The surface covered by the binder was a patch of β-strands and neighboring loops on YtkD, a putative 8-oxo-dGTP diphosphatase from Sporolactobacillus. The binder was a miniprotein of 65 residues. All the structures and outcomes here were computed, and no affinity measurement backed any of them.

The target sequence was: MGKQLSFPDLYGNKVTLALLAEPFSKDPRHVWVVCRFNHQWLLTRHSKRGLEFPGGKVEPGEQPEAAARREVFEETGAHVANLFFIGQYQVEWQAERMIKNIYFAEIDRIELKKDYLETDGPRLIRSFPDSIKDEKQFSFIMKDRVFLDALNAVRQKEWLPVPE

The starting binder was: MKKKLREVRVLYARMPDGSEVEVPNYYYLQTPEARKEALKLYEKFVKNNPGAVIFNKTVTKYVVE

This is the structural model for those sequences.
Amino acid sequence: MGKQLSFPDLYGNKVTLALLAEPFSKDPRHVWVVCRFNHQWLLTRHSKRGLEFPGGKVEPGEQPEAAARREVFEETGAHVANLFFIGQYQVEWQAERMIKNIYFAEIDRIELKKDYLETDGPRLIRSFPDSIKDEKQFSFIMKDRVFLDALNAVRQKEWLPVPE
Amino acid sequence: MKKKLREVRVLYARMPDGSEVEVPNYYYLQTPEARKEALKLYEKFVKNNPGAVIFNKTVTKYVVE
Repeated sequence: MGKQLSFPDLYGNKVTLALLAEPFSKDPRHVWVVCRFNHQWLLTRHSKRGLEFPGGKVEPGEQPEAAARREVFEETGAHVANLFFIGQYQVEWQAERMIKNIYFAEIDRIELKKDYLETDGPRLIRSFPDSIKDEKQFSFIMKDRVFLDALNAVRQKEWLPVPE
Repeated sequence: MKKKLREVRVLYARMPDGSEVEVPNYYYLQTPEARKEALKLYEKFVKNNPGAVIFNKTVTKYVVE
């Protein structure tokens, strides 16, 4: 049985996180995808927000899993080999709610494109800095407990290769 | 000498003309300076080569231990 946790974000909004547990909603509005390729994390650089894992809105009539694969490809050119649901989180902002599915994706290959729309395409990093909150190049999405807890969940499920 | 032959996973790209080239990959590089330079070359490669497909390839290389 997984856990639900509640905590404030950097702006004081209530965040509720469910990892490795039943989701709050069957109709998330967004997806966010923790991506792994070649022993590295695959991110993109959003033009306004900075470095972040890929993600975006679920389109009308689209399944969340399809949205996850589509957003990864659109923003990075990456083709997902395996996709795993790892959780869902909700941010409450005044009278509004944003509900986002969290996935882990194992990447097969990266197809380079002329245009990634609002991003600079694929960015590979080996490790994250110890205090990511102090790194201006990273998006605010990478600077809260959701990011840290999602990475820990991936490691606990042993989806990453064991070092030799 | 401290170099050994090892099988390593490196980035390769299949270019639109069918050729394959190694993309700079800092995974096995030992110094921060070498890793930074490899990252710069990677970023240029990504921007300059639409249509290429990056994949993992296992190759044998000398690496410093």

At the outset, the binder's third strand lay along target I110 and L112, making backbone hydrogen bonds. Its helix rested on target L112, P122, R123 and L124, a loop reached toward target Q40 and R126, and its first strand touched target F37 and N38. Each step made substitutions in the baseline, meaning the best binder so far, and was compared with it.

We began with Y26F in the loop and F55N in the third strand, and predicted binding was weaker. Without its hydroxyl, binder residue 26 gave up a hydrogen bond to target Q40 and leaned on L124 instead. Binder residue 55 only grazed the target in either form. The lost bond may have mattered, but the substitutions were not tested apart.

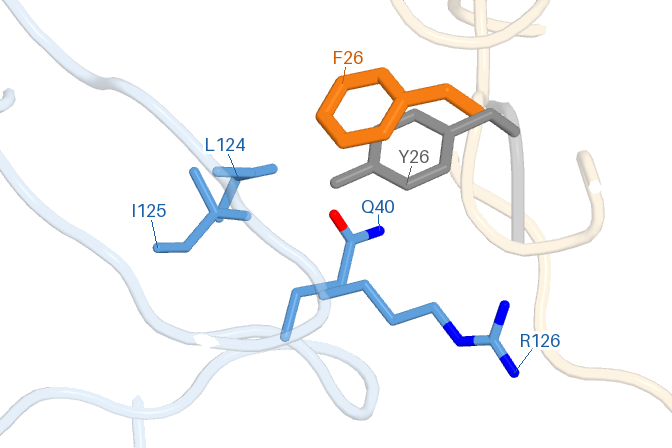
Y26F near target Q40, L124 and R126, with the old side chain in gray, the new one in orange and the target's residues in blue. Each close-up shows one of several predicted models, with close polar atoms joined by dashes; some don't hold up in repeat predictions, and the text doesn't count them.

The next step, N25Y in the loop with N56L in the third strand, was strongly disfavored by the calculation. The new tyrosine packed against target Q40 and L124, where asparagine had made little contact, and the leucine stayed on target F37 and N38. However, the pose shifted, and binder L11 lost target N38. Perhaps the added bulk could be housed only by moving the binder.

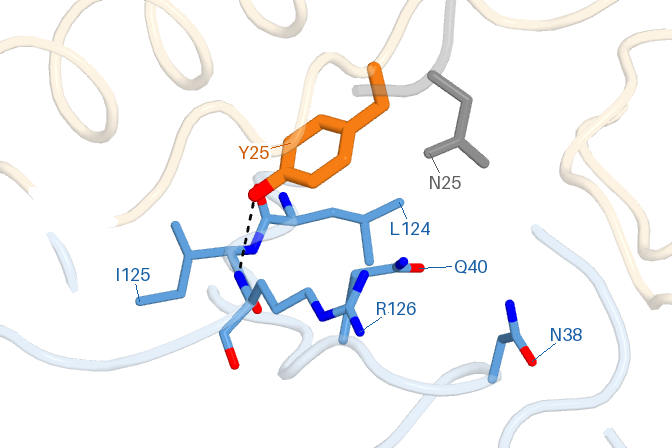
N25Y with target N38, Q40 and L124.

L39A in the helix and A52L in the third strand gave a design far inferior by the score. No reliable pose emerged, so we had only the old contacts to reason from. Binder L39 had merely brushed target L124, whereas A52 had been hydrogen-bonded to the backbone of target L112. A larger side chain there might have disturbed the strand pairing.

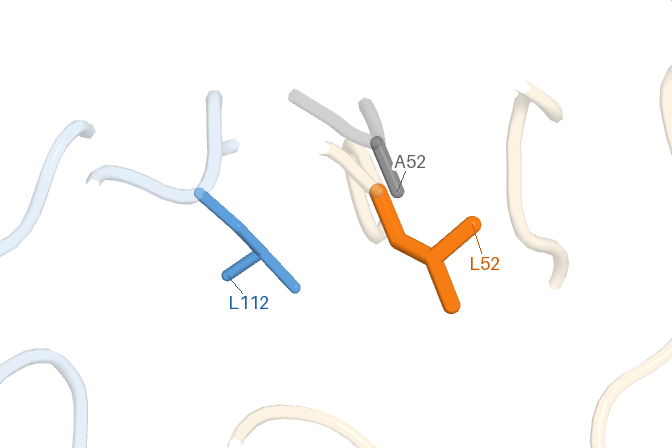
A52L beside target L112, overlaid on the baseline pose.

With V46Q in the helix and N49K in the loop after it, predicted binding weakened. The glutamine still lay on target L112 and P122, and the lysine, like the asparagine, scarcely reached L112. Binder I54 gained packing with target I110, but binder P50 and V53 lost target K113 and E111, respectively. A polar amide was plausibly a poor partner for leucine and proline.

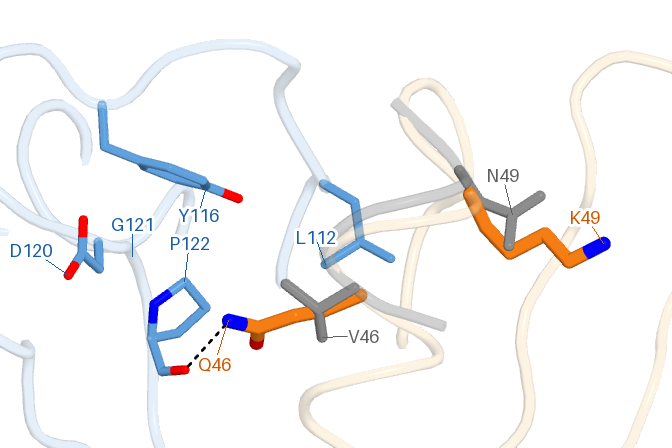
V46Q and N49K with target L112, Y116 and P122.

Then came Y28D in the loop and Y42F in the helix, a pair the calculation favored. Binder Y42 had packed on target L124, and the phenylalanine covered R123 as well. The aspartate came just within reach of target R126, where tyrosine had held no stable contact. A fully nonpolar ring and a negative charge near arginine were both plausible gains, and both entered the new baseline.

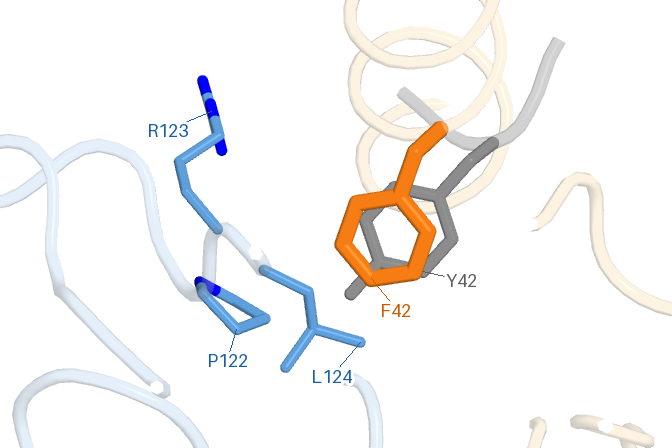
Y42F with target P122, R123 and L124.

F42V together with A52K made predicted binding much weaker. The valine retained target R123 but lost L124, while the lysine kept the backbone bond to target L112. Binder R35 picked up target P129 and a salt bridge with E135, yet binder E43 lost its salt bridge to target R123, and binder P50 and V53 shed contacts. Shrinking residue 42, enlarging residue 52, or both could have unsettled the fit.

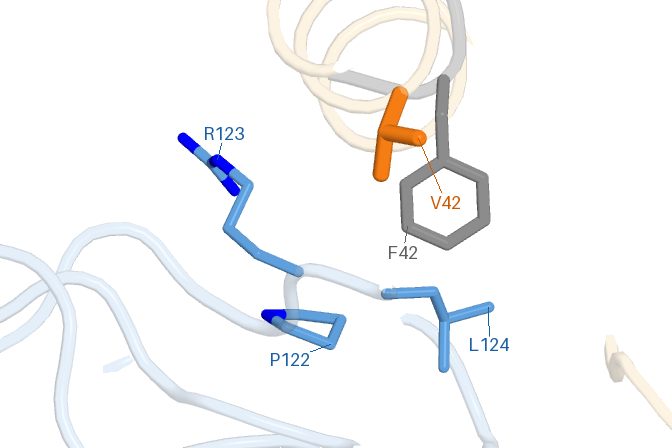
F42V with target P122, R123 and L124.

We next saw Y26N and Y27H in the loop, with F42Y and F45R in the helix, and the result was far inferior by the score. Binder Y27 had hydrogen-bonded to target N38 and the backbone of R126, and F45 had packed on target L112. Neither replacement held a steady contact. Binder residue 26 remained marginal, and Y42 kept target R123 and L124, so the losses at 27 and 45 were the likelier causes.

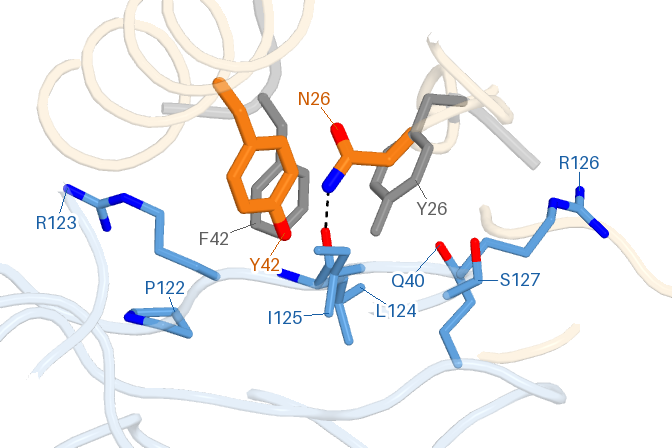
F42Y and Y26N with target Q40, R123, L124 and R126.

L11Y in the first strand with Y27N in the loop left predicted binding about the same. The new tyrosine kept the leucine's packing on target F37 and N38, extended it to Q40 and L124, and hydrogen-bonded to Q40 and the F37 backbone. Meanwhile, binder residue 27 gave up its bonds to target N38 and R126. Gain and loss may have cancelled, and the baseline stayed.

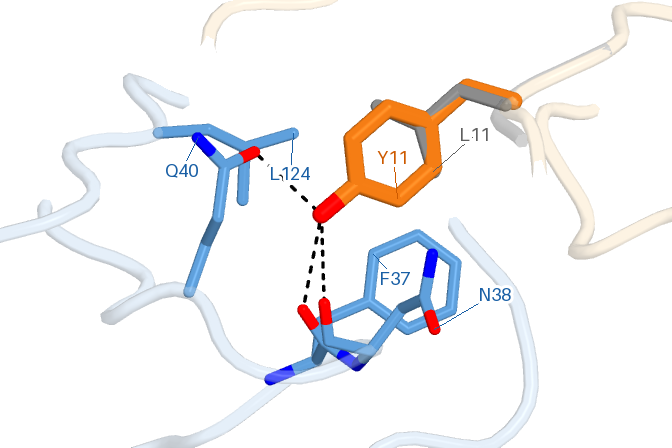
L11Y with target F37, N38, Q40 and L124.

The combination of R9Q, F42V, V46Y and A52L was heavily disfavored by the calculation, and the binder could not be placed with confidence. Its R9, in the first strand, had only skimmed target N38 and H39. The other substitutions removed the ring over target L124, added bulk over L112 and P122, and again enlarged the alanine in the paired strand. Any of these could have been responsible.

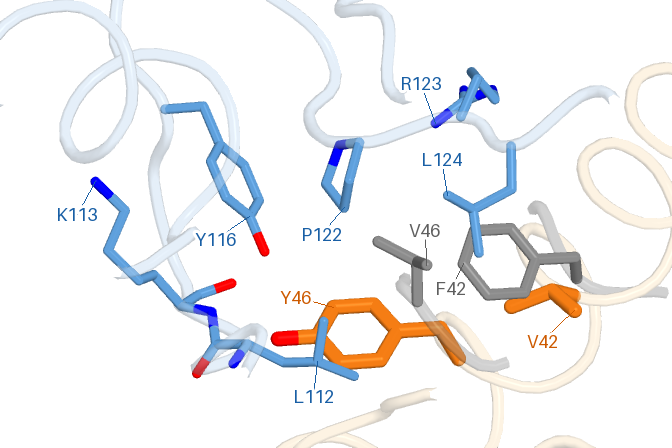
V46Y and F42V near target L112, P122 and L124, overlaid on the baseline pose.

For F45A and V46W in the helix, with V53Y and I54L in the third strand, predicted binding was much weaker, again without a trustworthy pose. Binder F45, V46 and I54 had all gathered around target L112, and V53 had lain on target R109 and E111. Moving the aromatic bulk from 45 to 46 may have spoiled that nonpolar cluster, though we had no new contacts to check.

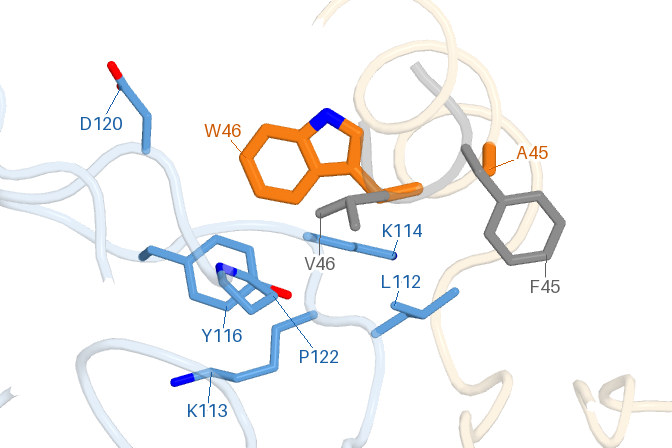
V46W and F45A with target L112, Y116 and P122.

Y26V with V53I came out level with the baseline by the score. Binder residue 26 touched the target only lightly before and after, and the isoleucine packed on target R109 and E111 as valine had. Binder F42 added a contact with target P122. Similar β-branched side chains seemed interchangeable at 53, and neither substitution was kept from this step.

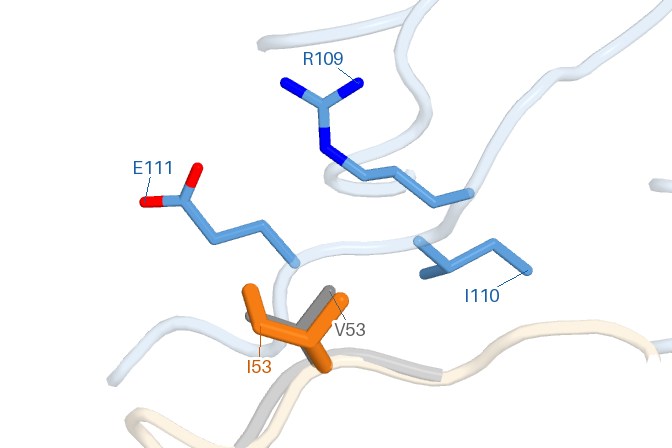
V53I with target R109, I110 and E111.

Y26V appeared again, now with L39Y in the helix, and predicted binding grew stronger. The valine packed on target R126. Where leucine had only grazed the target, the tyrosine packed on I125 and hydrogen-bonded to the R126 backbone. Binder L29 also bonded to that backbone, although binder R35 came close to the like charge of R126. The contrast with the previous step hinted at a role for the tyrosine, but it was never introduced alone. This pair joined the baseline.

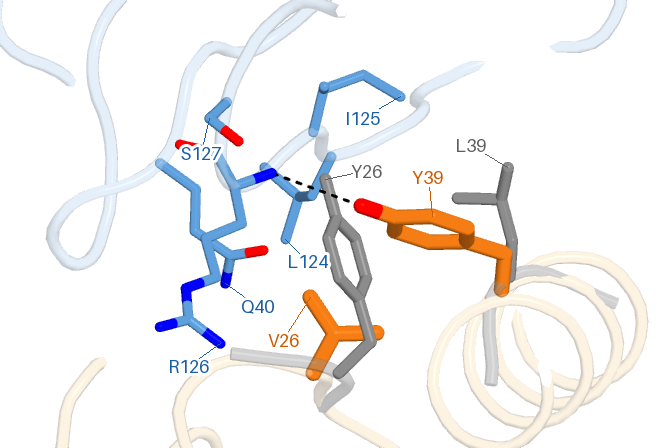
Y26V and L39Y with target Q40, I125 and R126.

A design carrying L29N, V46Y, N49V and N56Y was far inferior by the score and had no dependable pose. Binder L29 had bonded to the backbone of target R126, and N49 had hardly touched target L112. The tyrosines replaced compact binder residues, V46 against target L112 and P122, and N56 against F37 and N38. Crowding at either site was a reasonable guess.

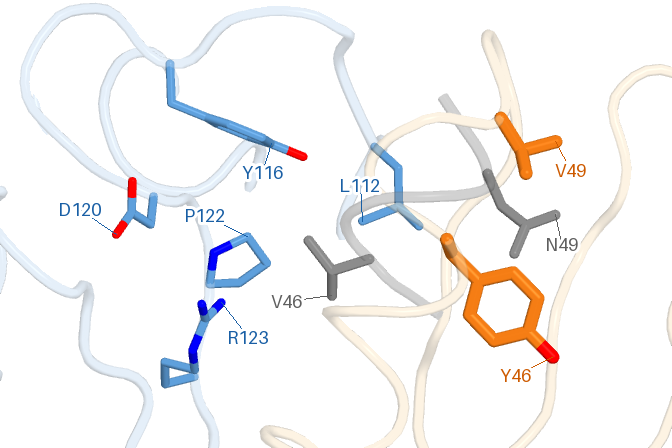
V46Y and N49V near target L112, Y116 and P122, overlaid on the baseline pose.

The calculation was essentially indifferent to N25S with N56T. The serine formed a hydrogen bond to target Q40, which asparagine had barely reached. The threonine kept the packing on target F37 and N38 but dropped a hydrogen bond to N38. Small polar residues appeared acceptable at both positions, and the baseline was unchanged.

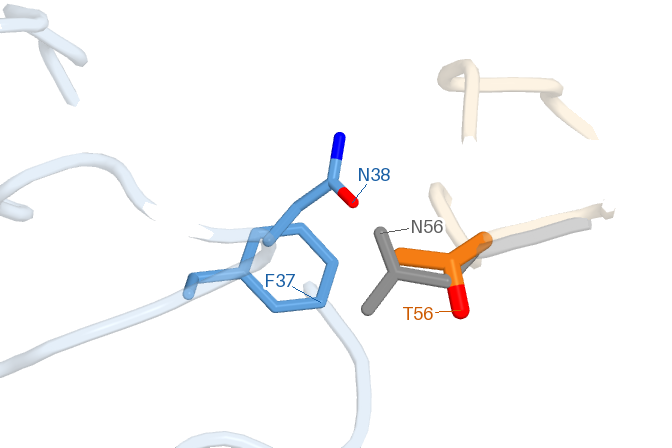
N56T with target F37 and N38.

When N56T was combined with L29G and Q30M in the loop and K44E in the helix, the design was superior by the score. The threonine behaved as before, the glycine lost leucine's backbone bond to target R126, and binder residues 30 and 44 had no lasting target contact in either form. Yet binder D28 now formed a salt bridge with target R126, and binder R35 no longer sat near that arginine. A more flexible loop may have allowed this better arrangement of charges. All four substitutions were carried forward.

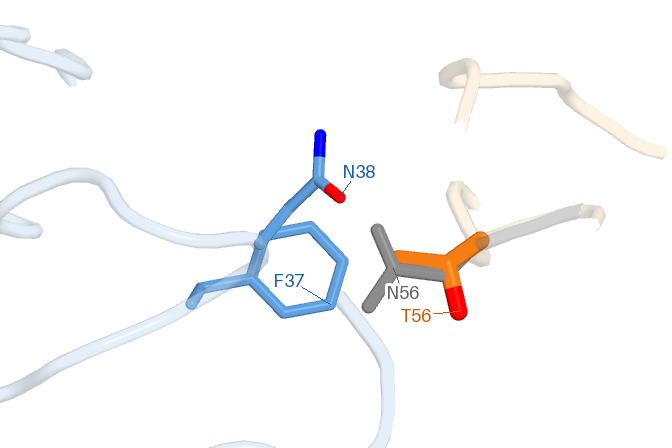
N56T beside target F37 and N38.

Y39A and V46I, both in the helix, produced no real change in predicted binding. The alanine surrendered the tyrosine's contacts with target I125 and R126, while isoleucine took over valine's packing on target L112 and P122. Either the tyrosine contributed little in this setting or the isoleucine compensated, and the contacts could not tell us which. The baseline stood.

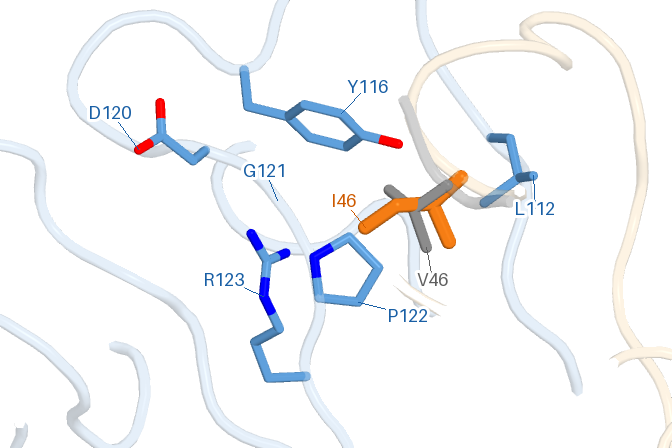
V46I with target L112, Y116 and P122.

R9F, D28S, P50T and I54L together were neither favored nor disfavored by the calculation. The phenylalanine packed on target H39, which arginine had only brushed, and the serine lost the salt bridge to target R126. The threonine preserved proline's contacts with target K113 and K114. The leucine kept target F37, L112 and the backbone bond to I110, and added packing on I110. Nearby, binder V26 and T56 gained hydrogen bonds, while V53 and T56 lost some packing. These trades apparently balanced, and none was adopted.

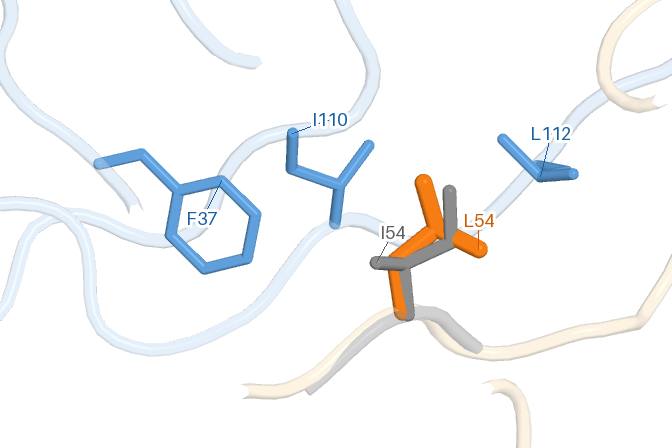
I54L with target F37, I110 and L112.

The best design overall therefore carried Y26V, Y28D, L29G, Q30M, L39Y, Y42F, K44E and N56T. It was far superior to the start by the score, and its interface was predicted with confidence.

Its sequence was: MKKKLREVRVLYARMPDGSEVEVPNVYDGMTPEARKEAYKLFEEFVKNNPGAVIFTKTVTKYVVE

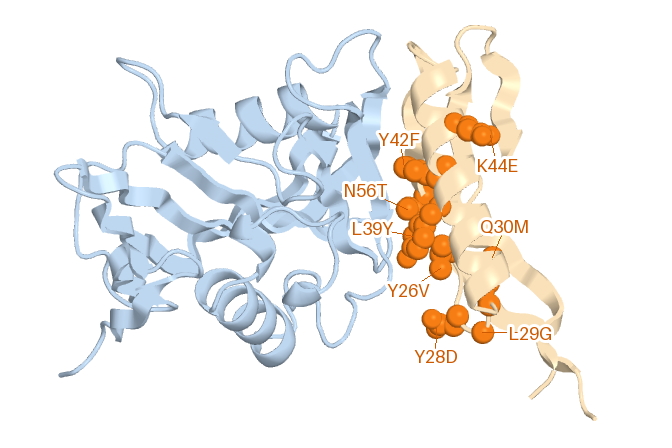
The whole final complex, with the target in pale blue, the binder in pale orange and the side chains that differ from the start as orange spheres.

So what did this target want from a binder? The predictions favored a third strand paired with the backbone of target I110 and L112 through binder G51, A52 and I54. Alanine was the safest choice at 52, since every design with a larger residue there fared much worse. Valine or isoleucine suited 53, and isoleucine or leucine suited 54. Against target F37 and N38, the calculations favored a small polar residue at binder position 56, with leucine or tyrosine at 11.

On the binder's helix, the predictions favored phenylalanine at 42 over target L124, phenylalanine at 45 against target L112, and valine or isoleucine at 46 against L112 and P122. Charge fitted around this nonpolar patch, with binder E43 pairing with target R45 and R123, and binder D28 with target R126. The D28 bridge and the contacts of binder Y39 could each be lost without a net predicted cost when other substitutions came along.

The things to avoid, inferred from steps that always changed several residues at once, were loss of the rings at binder positions 42 and 45, glutamine or an aromatic residue at 46, and extra bulk at 25, 52 or 56.